Designing a minibinder for a Marivirga NadR enzyme

Our starting design is a 79-residue minibinder with three helices. It lays its first helix across the target, rests its third against a neighboring target loop, and makes limited contact through its second. The target is the NadR-type nicotinamide-nucleotide adenylyltransferase from Marivirga, or possibly one domain of it.

Target sequence: MKKIAVIGPESTGKSTLTKDLAHYFNEPFVAEYGRTYLEENGSFYVESDLLNISKGMLEIEQTQAKNANRFLFCDTDLIMMKVWYEVKYGTCHPWVLGQLRSNPYDFHLLCAPDLPWEADPLRENPTTRVELFEHYQNELIDYQCAYSVISGTNDRLQKAIEVLEKI

Starting design: QPAITFDDQLMMAFMLYMLRKLKKQGGKGRKKRKKTLRLARKELKKLKKKVKKAKDSEFSEDDERVLEELERQLEELSQ

Co-folded model of the target and the binder:
């Protein structure tokens, strides 16, 4: 069984892609836990809430992994949690960093934001989503994670399937 | 569902992070700093509209606290 993380900035379709992959492969998935946590505990949070989200996410992944045959699809991962920690608090809890090193995901699918090709072919007018995407990509490189970028408007599921069938 | 999602908060925190980085770099990134500041203000305005539309929810009070904190951080970084 391989644990597949689907990550990316908001509005890149990561949650839809996660569910579609799980359906296509007839495999379980883990929904974004941060959303569930904030719905249950309120939108105002402190640093210990990010640690609680990180721990709860891994607990759900471990439980769902028992039902997986080939893949477990995870919407969001500890790379995204590390980024959240660091952009909000300037540091990341050692427990999260330890889990990234000792329990790596087997593969990452990094969802790209849509970009207006006609407006700026040299990308001199980046959006915040593009900069966050690049930040995630740099983190994946720094942690030596196996990953592929998933882009395009109409064929992301097929591209993801083709990538996953080669690993 | 809260008016301000996990993704919304991450995007705003990331914009404030970028503004902090550019502020440390001084004049080297002055044009990019002005653009980042403008984008952060636009994003905060969008979040305020989301909270106002969801005002009849108990989660509005927590969302308002998040907005107040983001406004405070943006004001500090704009100095």
């Amino acid at each position: 069984m391989k644990k597949i993380a689907v990550i990316g900035p908001e509005s890149t379709g990561k949650s839809t892609l996660t569910k579609d992959l799980a359906h296509y492969f007839n495999e379980p998935f883990v929904a974004e836990y941060g959303r569930t946590y904030l719905e249950e505990n309120g939108s105002f949070y402190v640093e210990s809430d990010l640690l609680n989200i990180s721990k709860g996410m891994l607990e759900i992944e471990q439980t769902q992994a028992k039902n997986a045959n080939r893949f477990l699809f995870c919407d969001t991962d500890l790379i995204m949690m590390k980024v959240w920690y660091e952009v909000k608090y300037g540091t990341c809890h050692p427990w999260v960093l330890g889990q990234l090193r000792s329990n790596p995901y087997d593969f990452h699918l990094l969802c790209a934001p849509d970009l207006p090709w006609e407006a700026d072919p040299l990308r001199e007018n980046p959006t915040t989503r593009v900069e966050l995407f690049e930040h995630y990509q740099n983190e994946l490189i720094d942690y030596q994670c196996a990953y592929s970028v998933i882009s395009g408007t109409n064929d992301r599921l097929q591209k993801a399937i083709e990538v996953l069938e080669k690993i | 569902q809260p008016a301000i999602t996990f993704d919304d908060q991450l995007m705003m925190a990331f914009m404030l992070y970028m503004l902090r980085k550019l502020k440390k770099q001084g004049g080297k990134g002055r044009k990019k700093r002005k653009k980042t500041l403008r984008l952060a203000r636009k994003e905060l305005k969008k979040l305020k509209k989301k909270v106002k539309k969801a005002k009849d929810s108990e989660f509005s009070e927590d969302d308002e606290r998040v907005l107040e904190e983001l406004e405070r951080q943006l004001e500090e970084l704009s100095q």

Every structure and outcome here is a computed prediction, untested by experiment.

On the binder's first helix, Phe6 and Leu10 meet target Trp84, while Phe14 and Tyr17 meet target Val87 and His135. On its third, Asp62, Asp63, Arg65 and Val66 gather around target Ser43 and Phe44. Each candidate is made from the parent sequence, meaning the best design so far, and compared with it.

What happens if we change leucine 10 to arginine and methionine 11 to leucine in the first helix, with arginine 65 to tryptophan in the third? Computed binding stays about level, and the parent sequence stands. Arg10 still touches target Trp84 and gains a salt bridge to target Glu32, but sits near the target's positive Lys14. Leu11 loses target Arg129, and Trp65 loses target Phe44. Gains and losses may cancel.

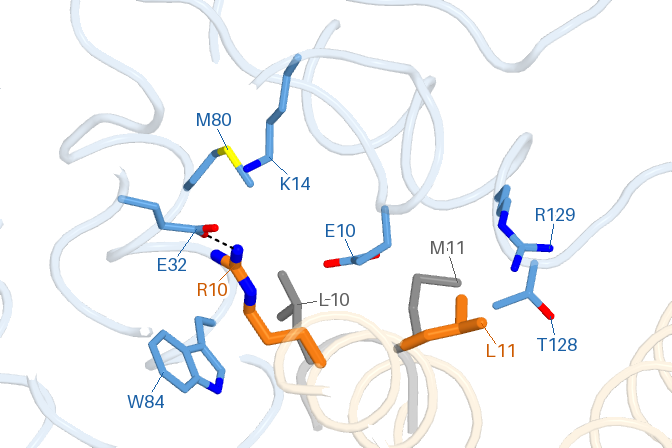
Leucine 10 to arginine and methionine 11 to leucine, with old side chains gray, new ones orange, and target residues including Glu32, Trp84 and Thr128 blue. Here and below, any dashes link polar atoms that lie close in one sampled model; only those that persist from model to model count as bonds in the text.

What about methionine 18 to arginine, farther along the first helix? This is predicted to improve binding greatly. Methionine merely rests against target Glu131, whereas arginine forms a salt bridge with it. A long, positive side chain probably suits this acidic spot better than a neutral one. The candidate becomes the parent sequence.

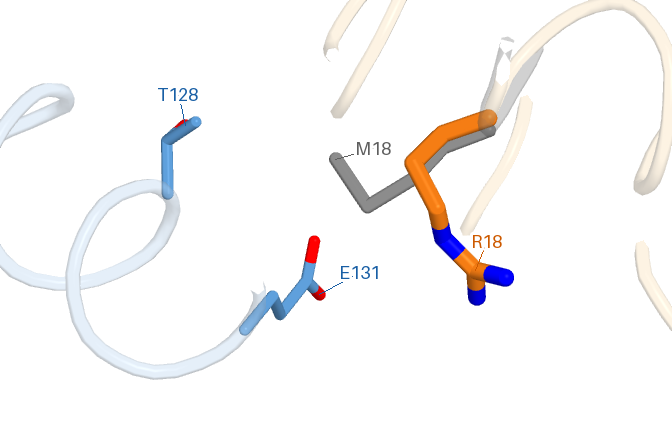
Methionine 18 to arginine beside target Thr128 and Glu131.

Does glutamine 1 to asparagine, at the binder's tip, make a difference? It is predicted to be tolerated, with no clear gain, and is not kept. The shorter amide settles against target Glu39, which glutamine only grazes, but this contact at the chain's end seems to count for little.

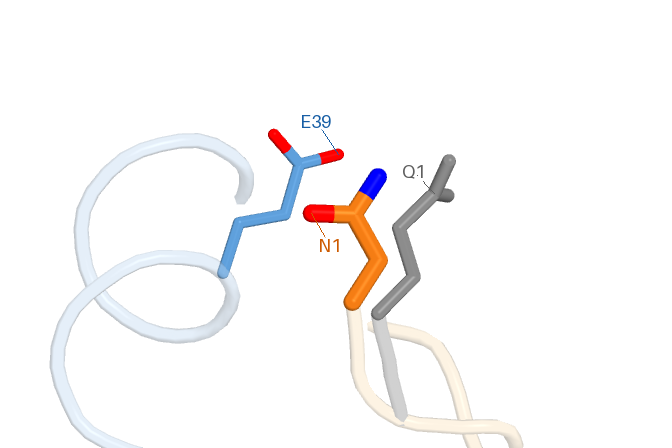
Glutamine 1 to asparagine beside target Glu39.

How does the first helix take methionine 11 to leucine, alanine 13 to valine and arginine 18 to valine together? Computed binding goes down sharply, so we keep the parent sequence. The candidate cannot be placed reliably, leaving its contacts unknown. Valine cannot reproduce Arg18's salt bridge to target Glu131, a plausible cost, though the other substitutions may share the blame.

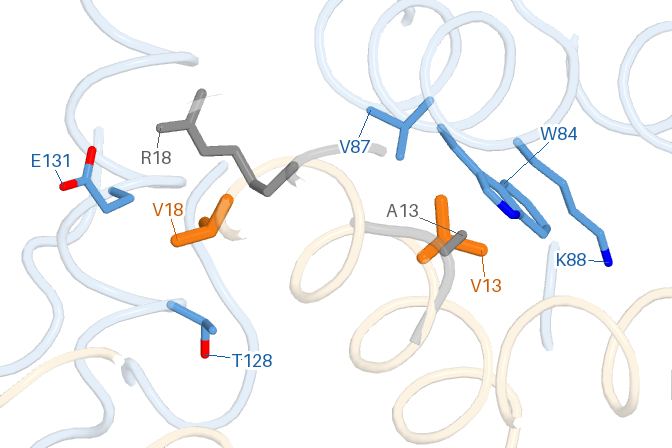
Alanine 13 to valine and arginine 18 to valine, with target residues including Val87 and Glu131.

Suppose we change phenylalanine 6 to methionine and tyrosine 17 to tryptophan in the first helix, and valine 66 to threonine in the third? This candidate is expected to be a stronger binder, and all three substitutions carry forward. Met6 keeps phenylalanine's target neighbors, including Leu38 and Trp84, and Trp17 stays on target Val87 and His135. Threonine, similar to valine in size but bearing a hydroxyl, turns simple contact into hydrogen bonds with target Ser43 and the backbone of target Phe44. Those bonds may help, but we cannot separate the three contributions.

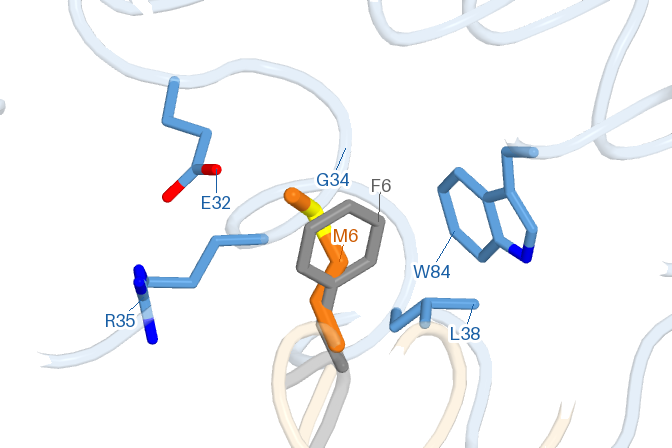
Phenylalanine 6 to methionine among target Glu32, Gly34, Arg35, Leu38 and Trp84.

What follows from lysine 32 to tyrosine in the second helix, phenylalanine 59 to isoleucine in the loop after it, and aspartate 62 to leucine in the third helix? The combination is predicted to be very damaging and is dropped. No dependable bound arrangement emerges. In the parent sequence, Phe59 lies on target Glu40 and Gly42, and Asp62 meets target Gly42 and Ser43, while Lys32 hardly reaches target Glu131. A disturbed hold on the target loop is one possible explanation.

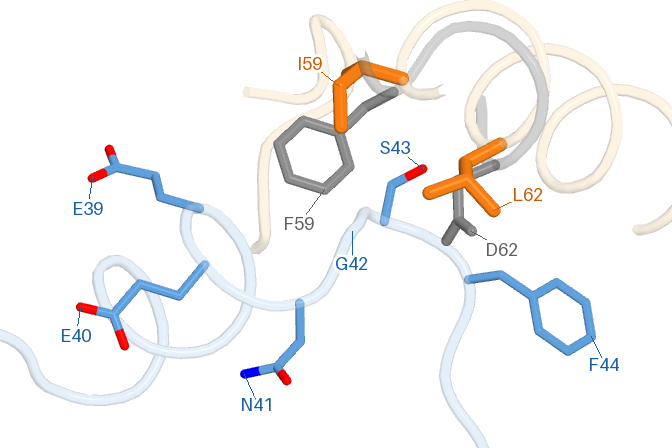
Aspartate 62 to leucine and phenylalanine 59 to isoleucine, overlaid on the parent sequence's pose beside target Glu39 through Phe44.

How does leucine 10 to histidine fare alone? It is predicted to impair binding, so leucine stays. Histidine retains target Trp84 and adds a hydrogen bond to target Glu10, but along the same binder helix, Phe14 loses target His135 and Met15 loses target Thr128. The new bond may come at the expense of packing elsewhere.

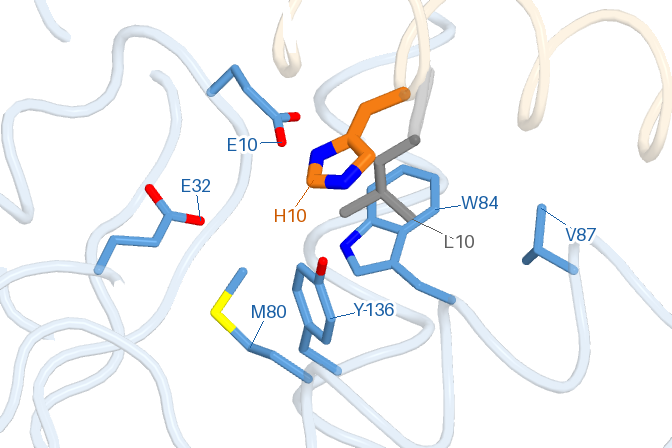
Leucine 10 to histidine, with target residues including Glu10, Met80 and Trp84.

What would you expect from aspartate 8 to serine and tryptophan 17 to phenylalanine in the first helix, plus phenylalanine 59 to methionine in the loop? We get a much weaker predicted binder, which we set aside. Ser8 removes a negative charge near target Glu10, and Phe17 keeps target Val87 and His135. However, Met59 loses target Glu40, and the binder's first two residues lose contacts too. Reduced packing may outweigh any relief of repulsion.

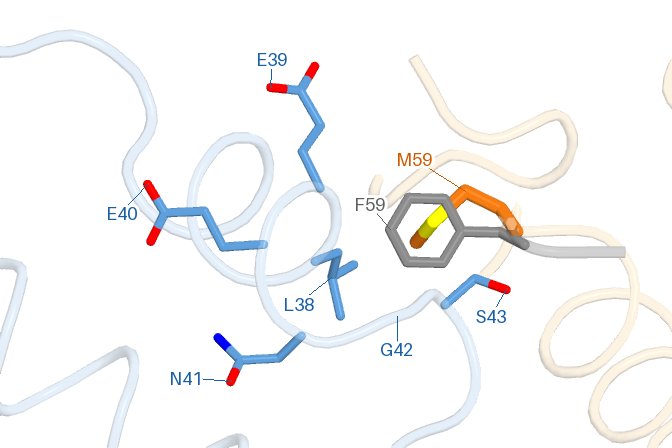
Phenylalanine 59 to methionine beside target Leu38 through Ser43.

And lysine 35 to tyrosine and leucine 39 to alanine in the second helix, with aspartate 62 to arginine in the third? Computed binding falls steeply, and none is kept. Tyr35 stays against target Asn125, and Ala39 meets target Thr127. Arg62 touches target Ser43 and Phe44, but its backbone no longer hydrogen bonds to that serine. The whole binder shifts, its tip leaving target Leu38 and Glu39, so the cause is hard to localize.

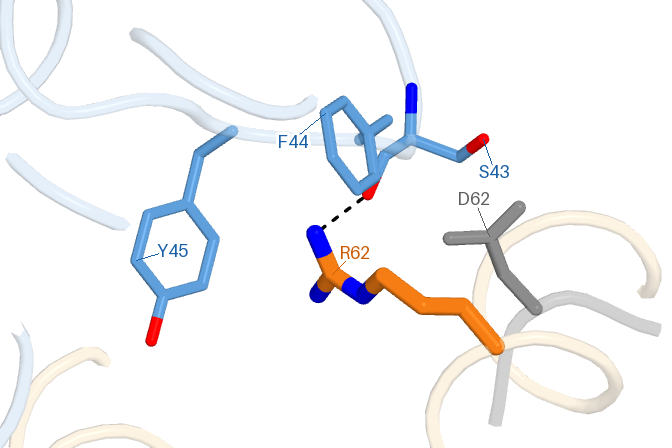
Aspartate 62 to arginine near target Ser43, Phe44 and Tyr45, with the old binder overlaid on the new pose.

What if lysine 35 to tyrosine comes instead with alanine 13 to glycine in the first helix and aspartate 63 to serine in the third? This is predicted to impair binding severely, and the parent sequence remains. Tyr35 hydrogen bonds to the backbone of target Leu122, but Ser63 loses aspartate's hydrogen bond to target Ser43, and the binder shifts again. The lost bond may matter, as may glycine's tendency to loosen helices.

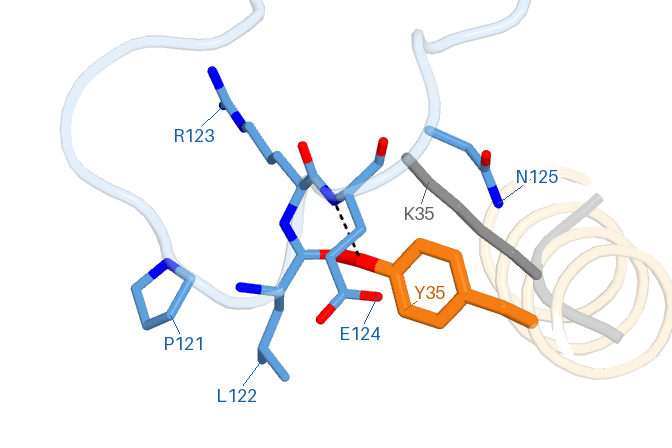
Lysine 35 to tyrosine near target Pro121 through Asn125, with the old binder overlaid on the new pose.

What, then, does lysine 35 to tyrosine do by itself? Computed binding is essentially unchanged, and lysine stays. Tyrosine gives up target Asn125 and only brushes target Thr127, while binder Glu43 picks up a hydrogen bond to that asparagine. The two preceding losses therefore probably arise from the accompanying substitutions, or from the combinations.

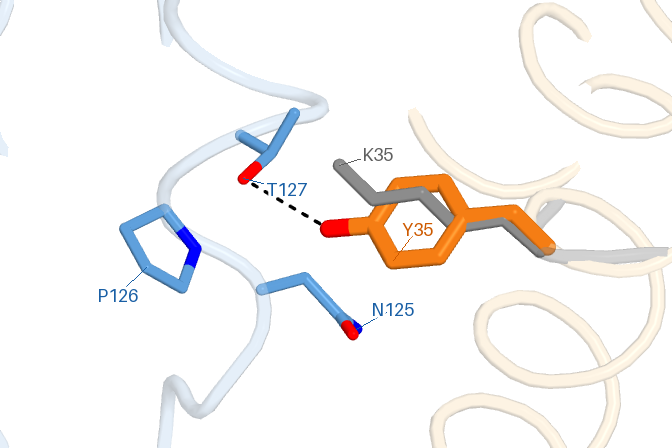
Lysine 35 to tyrosine beside target Asn125, Pro126 and Thr127.

Back on the first helix, where do aspartate 7 to glycine, leucine 10 to tyrosine and arginine 18 to tyrosine take us? The candidate is expected to be a far weaker binder and is discarded. Its placement is too uncertain to reveal contacts. The substitutions remove the charges that pair Asp7 with target Arg35 and Arg18 with target Glu131, and enlarge a side chain that lay against target Trp84. Any of these could contribute.

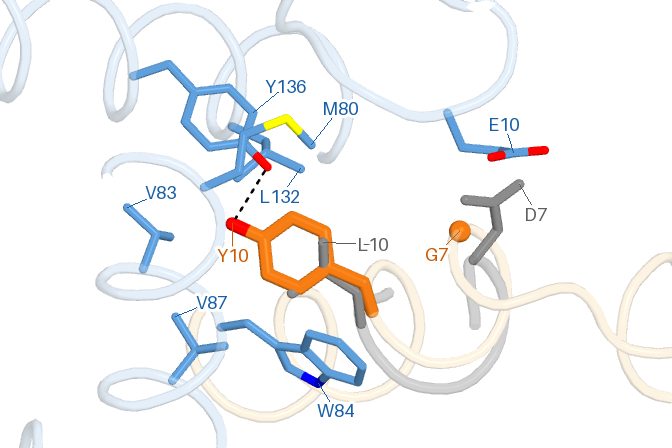
Leucine 10 to tyrosine and aspartate 7 to glycine, with target residues including Glu10, Met80 and Trp84.

Does it matter if we shorten glutamine 9 to asparagine in the first helix? The substitution is predicted to be advantageous, and it joins the parent sequence. Both amides hydrogen bond to the backbone of target Ser43 and lie against target Tyr45, and binder Asp62 actually loses a bond from its backbone to that serine. The contacts do not explain the gain.

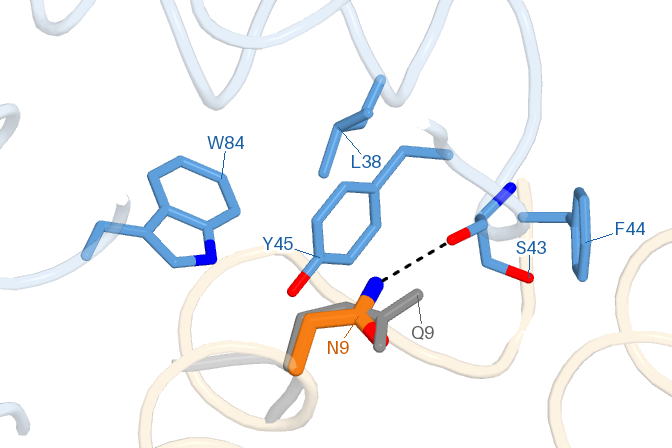
Glutamine 9 to asparagine, with target residues including Ser43, Phe44 and Tyr45.

How about threonine 66 to histidine in the third helix? Computed binding drops a long way, so threonine stays. Histidine still touches target Ser43 and Phe44 but hydrogen bonds to neither. This suggests that a small hydroxyl group fits the loop in a way the bulkier ring cannot.

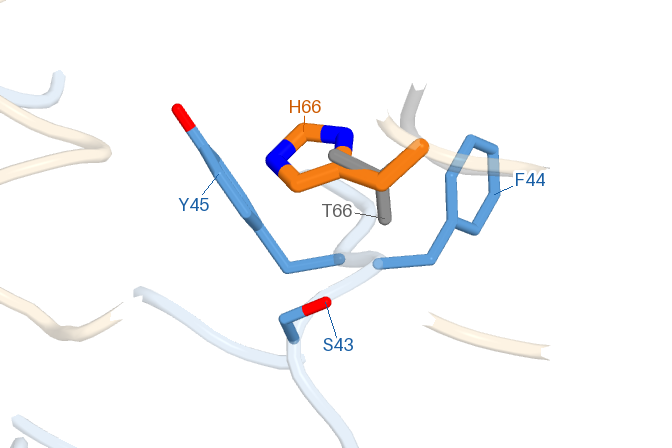
Threonine 66 to histidine beside target Ser43, Phe44 and Tyr45.

What comes of isoleucine 4 to glutamine, in the binder's opening loop? It is predicted to be highly damaging and is not kept. Isoleucine rests against target Ser43, which glutamine scarcely reaches, and binder Asn9 and Asp62 both lose hydrogen bonds to that serine's backbone. Isoleucine may help hold these parts of the binder in position.

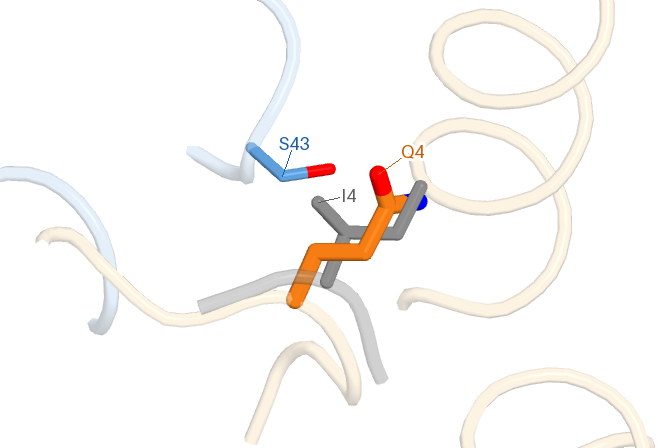
Isoleucine 4 to glutamine beside target Ser43.

The best design overall combines phenylalanine 6 to methionine, glutamine 9 to asparagine, tyrosine 17 to tryptophan, methionine 18 to arginine and valine 66 to threonine. It is predicted to bind far better than the start, with a confidently modelled interface.

Final sequence: QPAITMDDNLMMAFMLWRLRKLKKQGGKGRKKRKKTLRLARKELKKLKKKVKKAKDSEFSEDDERTLEELERQLEELSQ

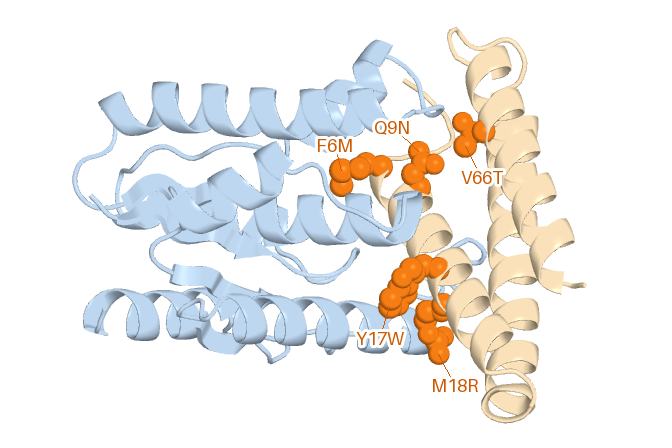
The final complex, with the target pale blue, the binder pale orange, and side chains that differ from the start as orange spheres.

So what does this target want from a binder? The predictions favor a first helix with a hydrophobic face: Met6 and Leu10 against target Trp84, Phe14 against target Leu132 and His135, and Trp17 against target Val87 and His135. Beside that face, they favor a positive side chain, Arg18, paired with target Glu131. Met6 and Trp17 arrive as part of a group, so their individual benefits remain uncertain.

Around the target loop bearing Ser43 and Phe44, the predictions favor short hydrogen-bonding side chains, namely binder Asn9, Asp62, Asp63 and Thr66, flanked by hydrophobic Ile4 and Phe59. They argue directly against histidine at binder positions 10 and 66 and glutamine at 4. Replacing binder Asp7, Arg18, Phe59, Asp62 or Asp63 also looks risky, though those losses come from combined substitutions. Binder positions 1 and 35 appear more forgiving, while the hydrophobic face, the Arg18 salt bridge and the hold on the target loop are the features to preserve.